# A minibinder's sheet against a DNA methyltransferase

## The starting design and how it sat

The starting design was an 84-residue minibinder that laid a face of its β-sheet across helices and loops of the target, methylated-DNA--[protein]-cysteine S-methyltransferase from *Vagococcus lutrae*. Everything said here about structure and binding comes from computed predictions, with nothing measured.

Target: MVNVQMTEIVMDKVQLWIGLCEDVIVFVGSPNGSKEEVHQFIKNAHLETILMPTDALTQAFTAYFEEGVPLTLSYSDIFGTSFQQKVWQAVRTIPYGETRSYSDLARVIGMPSAVRAVASAVARNPLLLVVPCHRVIQKSGKLGNYRGGATWKQSLLKLEKSFHEPTV

Starting binder: GEPEIEIELVGRTDTTATVKATVTNVDERPELDWVINGEYLGPKYEDTVTVPVSIFQRTVEVEVVAAWGDKYIYESETLDLENN

Here is the predicted structure of the unmutated complex.
Amino acid sequence: MVNVQMTEIVMDKVQLWIGLCEDVIVFVGSPNGSKEEVHQFIKNAHLETILMPTDALTQAFTAYFEEGVPLTLSYSDIFGTSFQQKVWQAVRTIPYGETRSYSDLARVIGMPSAVRAVASAVARNPLLLVVPCHRVIQKSGKLGNYRGGATWKQSLLKLEKSFHEPTV
Amino acid sequence: GEPEIEIELVGRTDTTATVKATVTNVDERPELDWVINGEYLGPKYEDTVTVPVSIFQRTVEVEVVAAWGDKYIYESETLDLENN
């Protein structure tokens, strides 16, 4: 049994569930998703709901969405497989406002032929935004699978581009 | 039914473990991407792989992506070497 504290970040247009183990983020949910989505990743989780997120969590997500500040929150990918952790750590190296292909990631982790396995690992990311899998797209430019949905992935890419490339 | 992968330990010696992935409800023979203890073994059509293990090893972490046409599915298991 794994004890997971669940708290909700609410903004003007979106709500996100955040799961924590001993103050370390282990899950970031789909936009407007269910608290129970965490069980896809931590099957034996016992959930304790904390109604008020910390000021630090609220401020970090607000700054990301409203001011284009990259997320640098402490997190753990300990519930992923060894391979998933390698892939997610490579995803973390993609700069704000940039994208990489699945084949780029396969090359970065030293397994250039593992593109399908990499794509599967990217799609199964338990830590949306914090592990920025929305920045991973196909070499063709197609979005690929994203747990938060294609619309949300496209919105995140547009958001990051708007702050990364000033309009004036 | 829906496509699925069942992963099972089918053999063990002091220095090897043999793992089988059974893919059901597919209309083509799938190609399997095997990842064992974090190591990619390449795509194969064989549904069984034998990998080295140490005598002190208690588990094998197995991931399989089964691909056919433009589709794929995923399964993972941590197999217990003590109970098989």

On the binder's strand 3, E31 and D33 formed salt bridges with target R116, and V35 rested on target F83. Strand 4 placed Y40 over target S113, A114 and A117. On strand 6, E61 and E63 hydrogen-bonded to the target's T81–S82 segment, while on strand 7, Y74 reached target Q84 and R124.

Every mutation was made in the binder, starting from the best design so far, which we will call the parent sequence.

## Around target R116 and T81

We began with E31T on strand 3, and computed binding went down sharply. The glutamate's salt bridge with target R116 became a hydrogen bond from threonine. A short, neutral side chain was apparently a poor substitute for a carboxylate facing this arginine.

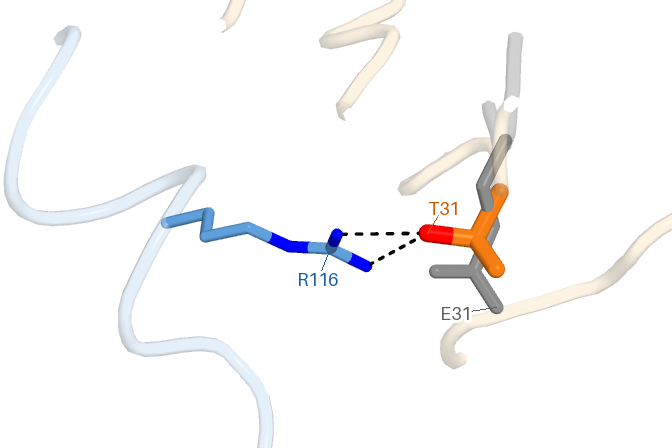
E31T beside target R116, with the old side chain in gray, the new one in orange and target residues in blue. The close-ups each come from a single predicted structure, whose polar contacts are dashed; only those that persist from model to model count as bonds in the text.

E63D, on strand 6, was predicted to strengthen binding. Aspartate kept the hydrogen bond and packing with target T81 and added packing against target F83. Binder V65 gained contact with target R116 and A117, and binder Y74 with target S120, although some contacts elsewhere went, including binder G38's backbone hydrogen bond to target K86. The shorter acid may have let the sheet settle more snugly. This design became the parent sequence.

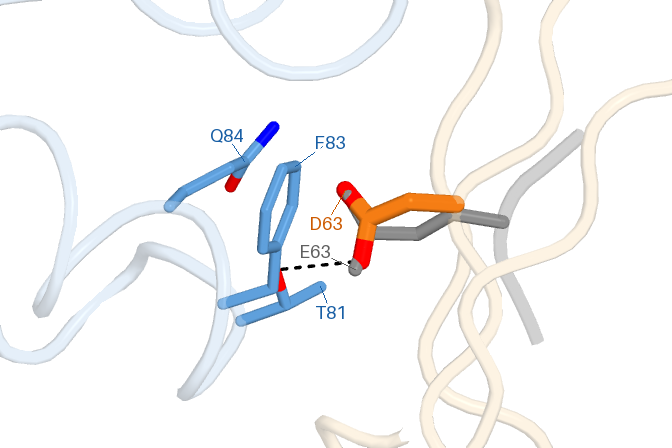
E63D with target T81, F83 and Q84.

The combination of L32I, Y72E and D80E left computed binding about where it was, and was not kept. Binder positions 32 and 80 had no lasting contact with the target before or after. At position 72 on strand 7, packing against target R116 gave way to a salt bridge, so a new charge pair did not guarantee a gain.

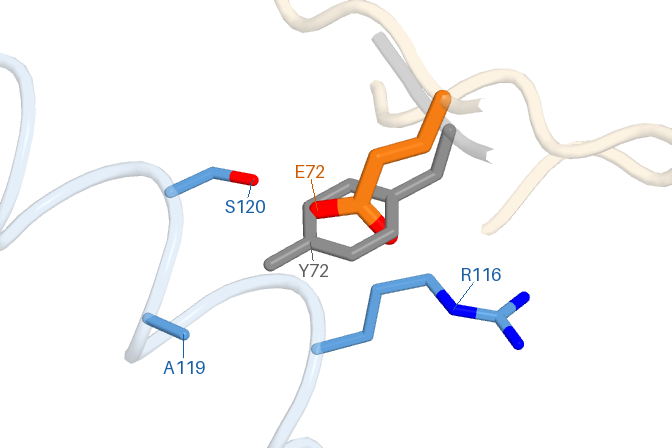
Y72E with target R116, A119 and S120.

## Along the binder's strands 6 and 7

A design carrying E61D, D63G and V65I, all on strand 6, was predicted to bind far worse. In the parent sequence, these positions held target T81, S82, F83, R116 and A117. The new design could not be placed reliably on the target. Shortening one acid and removing another may have undone the hydrogen bonding, but no single mutation could be blamed.

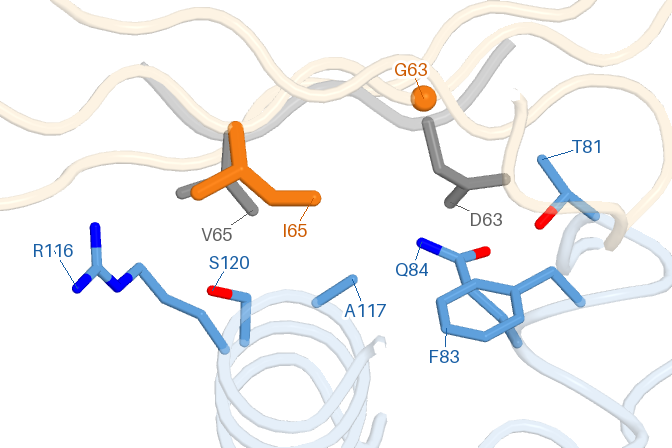
V65I and D63G, overlaid on the earlier design's pose, with target T81, F83, Q84, R116, A117 and S120.

S76A, on strand 7, made little difference to predicted binding. Serine had hydrogen-bonded to target Q84, whereas alanine only grazed target T81 and Q84. That bond seemed dispensable, and the parent sequence stayed.

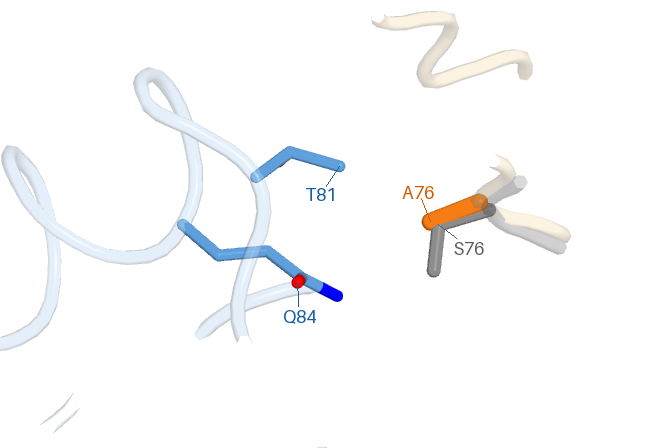
S76A with target T81 and Q84.

With P30V, Y72Q and T78I together, computed binding went up. Binder position 30, in a loop, stayed clear of steady contact. Q72 only brushed target R116 and S120, where tyrosine had packed against R116, and binder V65 also lost touch with that arginine. On strand 7, I78 packed against target T81, which the threonine had hardly reached. The larger hydrophobic side chain was a plausible source of the gain, though it was not tested alone. All three mutations entered the parent sequence.

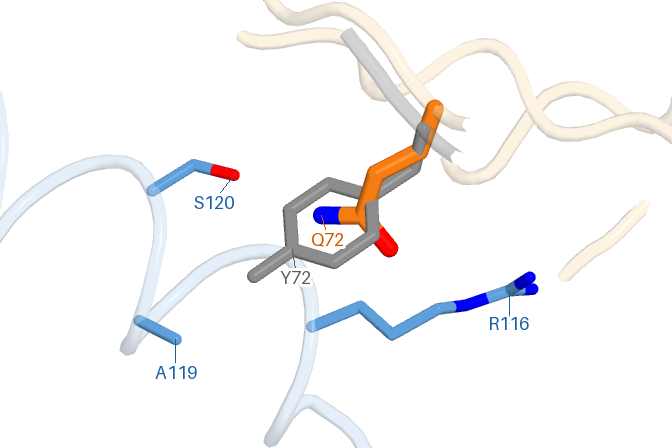
Y72Q with target R116, A119 and S120.

D63K, Y74E and E77W were together predicted to weaken binding greatly. Binder D63 had held target T81 and F83, binder Y74 had spanned target Q84, S120, A121 and R124, and binder E77 had paired with target K43. The design reversed a charge, removed a ring and gave up a salt bridge all at once, and its position on the target became too uncertain to read new contacts.

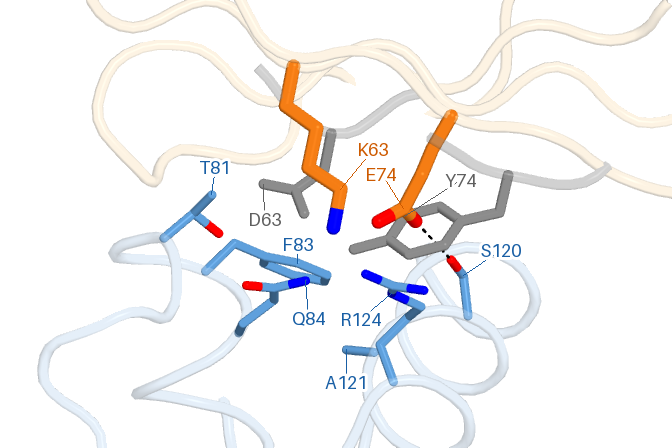
Y74E and D63K with target T81, F83, Q84, S120, A121 and R124.

After E75D on strand 7, predicted binding was essentially unchanged. The shorter acid still formed the salt bridge with target R124, suggesting that length mattered little here. The parent sequence kept its glutamate.

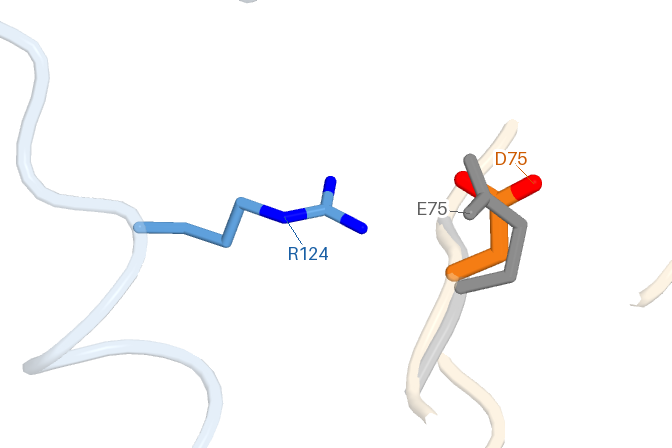
E75D beside target R124.

Computed binding fell steeply with E31Y, E61L and I78Y, and the design was set aside. No dependable pose emerged. Tyrosine could not reproduce binder E31's salt bridge with target R116, nor could leucine's side chain make binder E61's hydrogen bonds to target S82. Meanwhile, a bulky ring replaced the isoleucine against target T81. Any of these could have contributed.

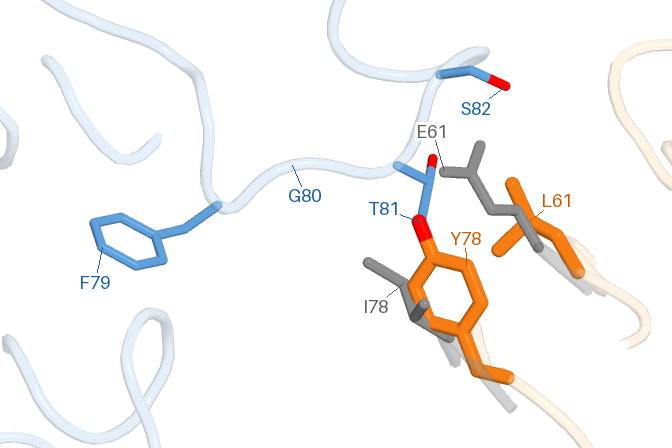
E61L and I78Y with target F79, G80, T81 and S82.

## Facing target Q84 and R124

Y74E on its own was predicted to bind far worse than the parent sequence. Glutamate still packed against target S120 and R124, but lost the tyrosine's hydrogen bond to Q84, its packing against A121 and its backbone hydrogen bond to R124. Next door, binder E75 switched from target R124 to target K43. An acid near an arginine might look attractive, yet this site seemed to need the ring's broad surface and hydroxyl.

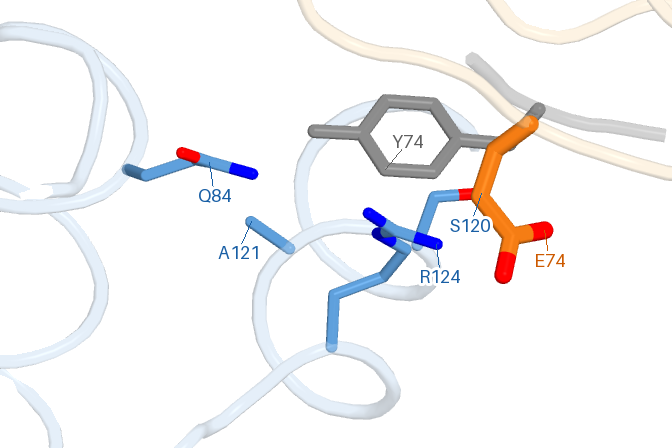
Y74E with target Q84, S120, A121 and R124.

The strand 7 mutations E75N, S76P and I78L were predicted to weaken binding, and were dropped. N75 lost the salt bridge with target R124, P76 packed against target Q84 and R124 in place of hydrogen-bonding to Q84, and L78 no longer held target T81. Added packing against target R116 elsewhere did not compensate. Proline also lacks the backbone NH used in strand pairing, so it may have distorted the sheet.

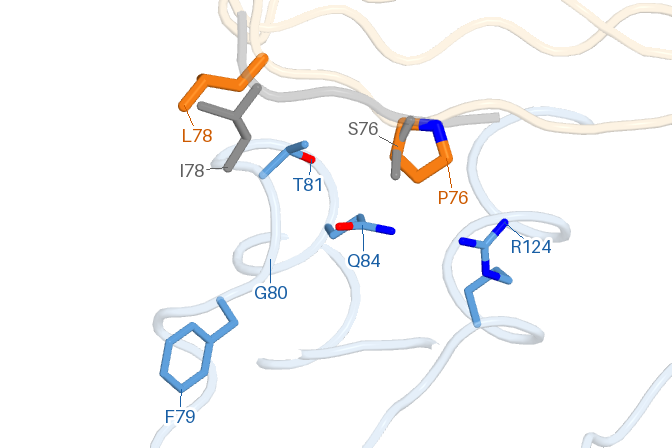
S76P and I78L with target F79, G80, T81, Q84 and R124.

## The target's 111–114 loop and its two nearby arginines

Y40I, on strand 4, lowered computed binding. Tyrosine had packed against target M111, S113 and A114 and hydrogen-bonded to the S113 backbone. Isoleucine kept M111 and A114 but lost S113 altogether. Hydrophobic contact alone apparently could not replace tyrosine's reach and hydroxyl, so Y40 stayed.

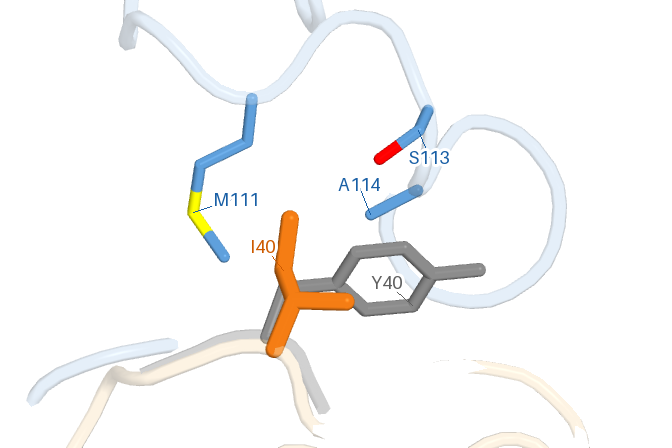
Y40I with target M111, S113 and A114.

The design with Y40V, P43K and Q72E was predicted to bind much worse. Valine scarcely reached the target loop that tyrosine had covered. On strand 4, the binder's new K43 put a positive charge near target R116, which proline had only skimmed. Binder E72 gained packing and a salt bridge with that arginine, but binder D33 lost its own bridge. Poorer loop coverage and charge repulsion were both plausible causes.

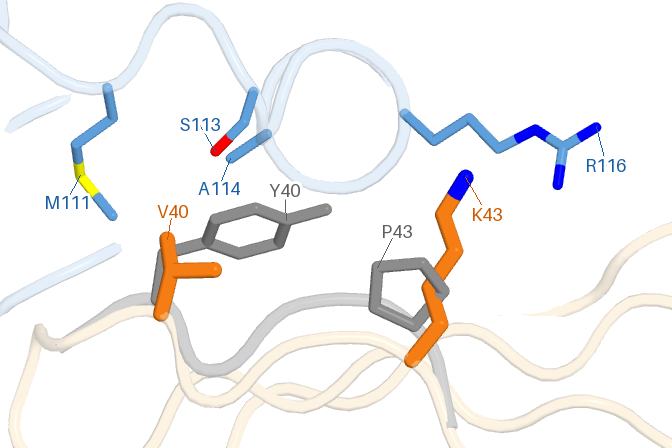
Y40V and P43K with target M111, S113, A114 and R116.

E31Y, Y40M and E75Y together brought a large drop in computed binding. The salt bridges from binder positions 31 and 75 to target R116 and R124 disappeared, as did binder Y74's backbone hydrogen bond to R124. Methionine at position 40 retained only target A114. The result fitted the single mutations at 31 and 40, without showing which mattered more here.

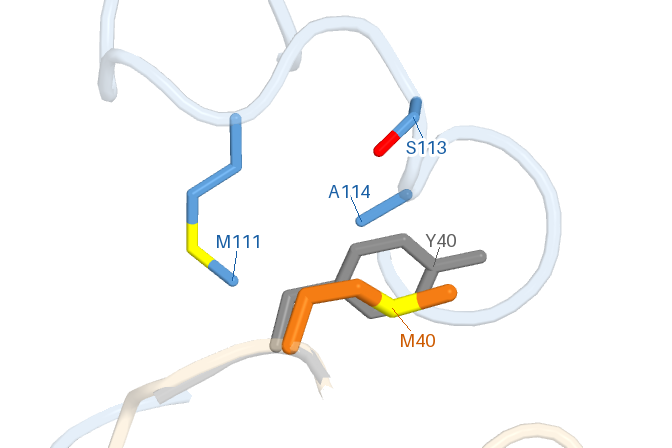
Y40M with target M111, S113 and A114.

Combining E31F, Y74M and E77A was predicted to weaken binding severely. Binder F31 packed against target R116 but offered no charge. M74 touched target S120 and R124 without tyrosine's hydrogen bonds or its contact with A121, and A77 gave up the salt bridge with target K43. Nonpolar packing seemingly could not stand in for this set of polar contacts.

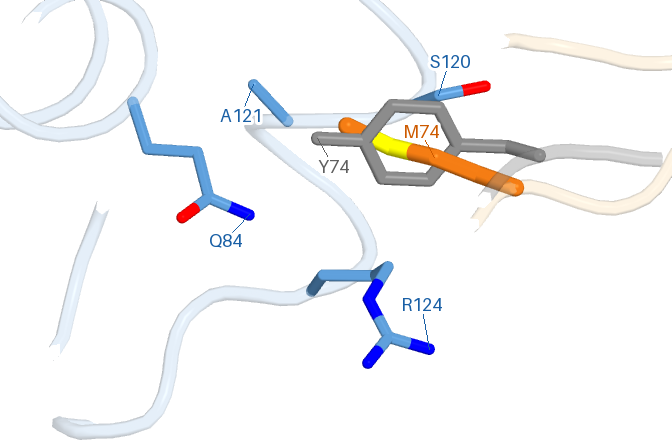
Y74M with target Q84, S120, A121 and R124.

For Y40D, V65L and Q72N, computed binding went far down. Binder D40 hydrogen-bonded to target S113 but lost tyrosine's packing across the loop. L65 touched target R116 instead of A117, and N72 remained peripheral. This hinted that a hydrogen bond alone was insufficient at position 40, though the accompanying mutations left that uncertain.

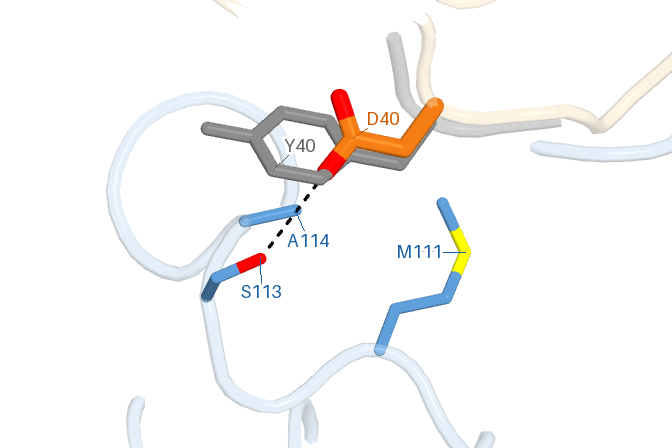
Y40D with target M111, S113 and A114.

E75N by itself was predicted to bind about as well as the parent sequence, and was not adopted. Asparagine made only glancing contact with target R124, so the salt bridge appeared to contribute little. The earlier decline with E75N, S76P and I78L therefore more likely involved the other two mutations.

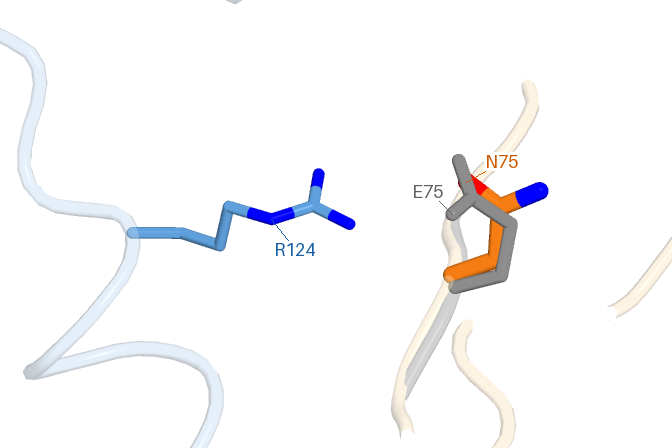
E75N beside target R124.

## What this target wants

The best design overall carried P30V, E63D, Y72Q and T78I. It was predicted to bind far better than the starting design, with a confidently modelled interface.

Final binder: GEPEIEIELVGRTDTTATVKATVTNVDERVELDWVINGEYLGPKYEDTVTVPVSIFQRTVEVDVVAAWGDKQIYESEILDLENN

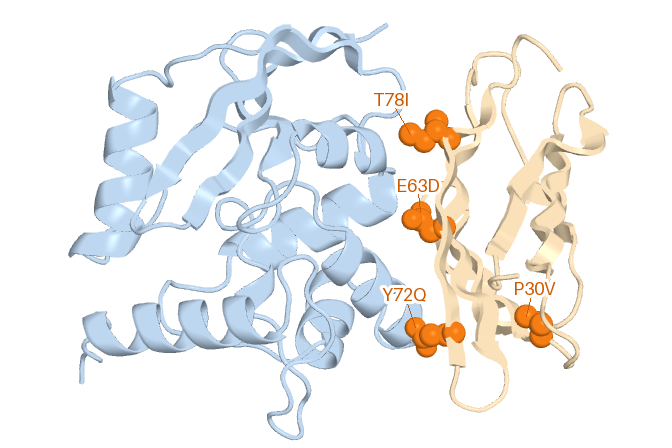
The whole final complex, with the target in pale blue, the binder in pale orange and side chains that differ from the start as orange spheres.

The predictions favored an acid at binder position 31 facing target R116, alongside D33. They favored tyrosine at binder positions 40 and 74, combining packing with hydrogen bonding on the target's 111–114 loop and between target Q84 and R124. Against target T81 and F83, they preferred aspartate to glutamate at binder position 63. Binder E61 on target S82, V65 on target A117 and I78 on target T81 also belonged to the favored interface, though none was tested alone.

Binder positions 72, 75 and 76 looked more forgiving, and neither the salt bridge from 75 nor the hydrogen bond from 76 appeared essential. The predictions argued against neutralizing position 31 or replacing either key tyrosine with a smaller side chain. More tentatively, they disfavored proline within strand 7 and positive charge beside target R116.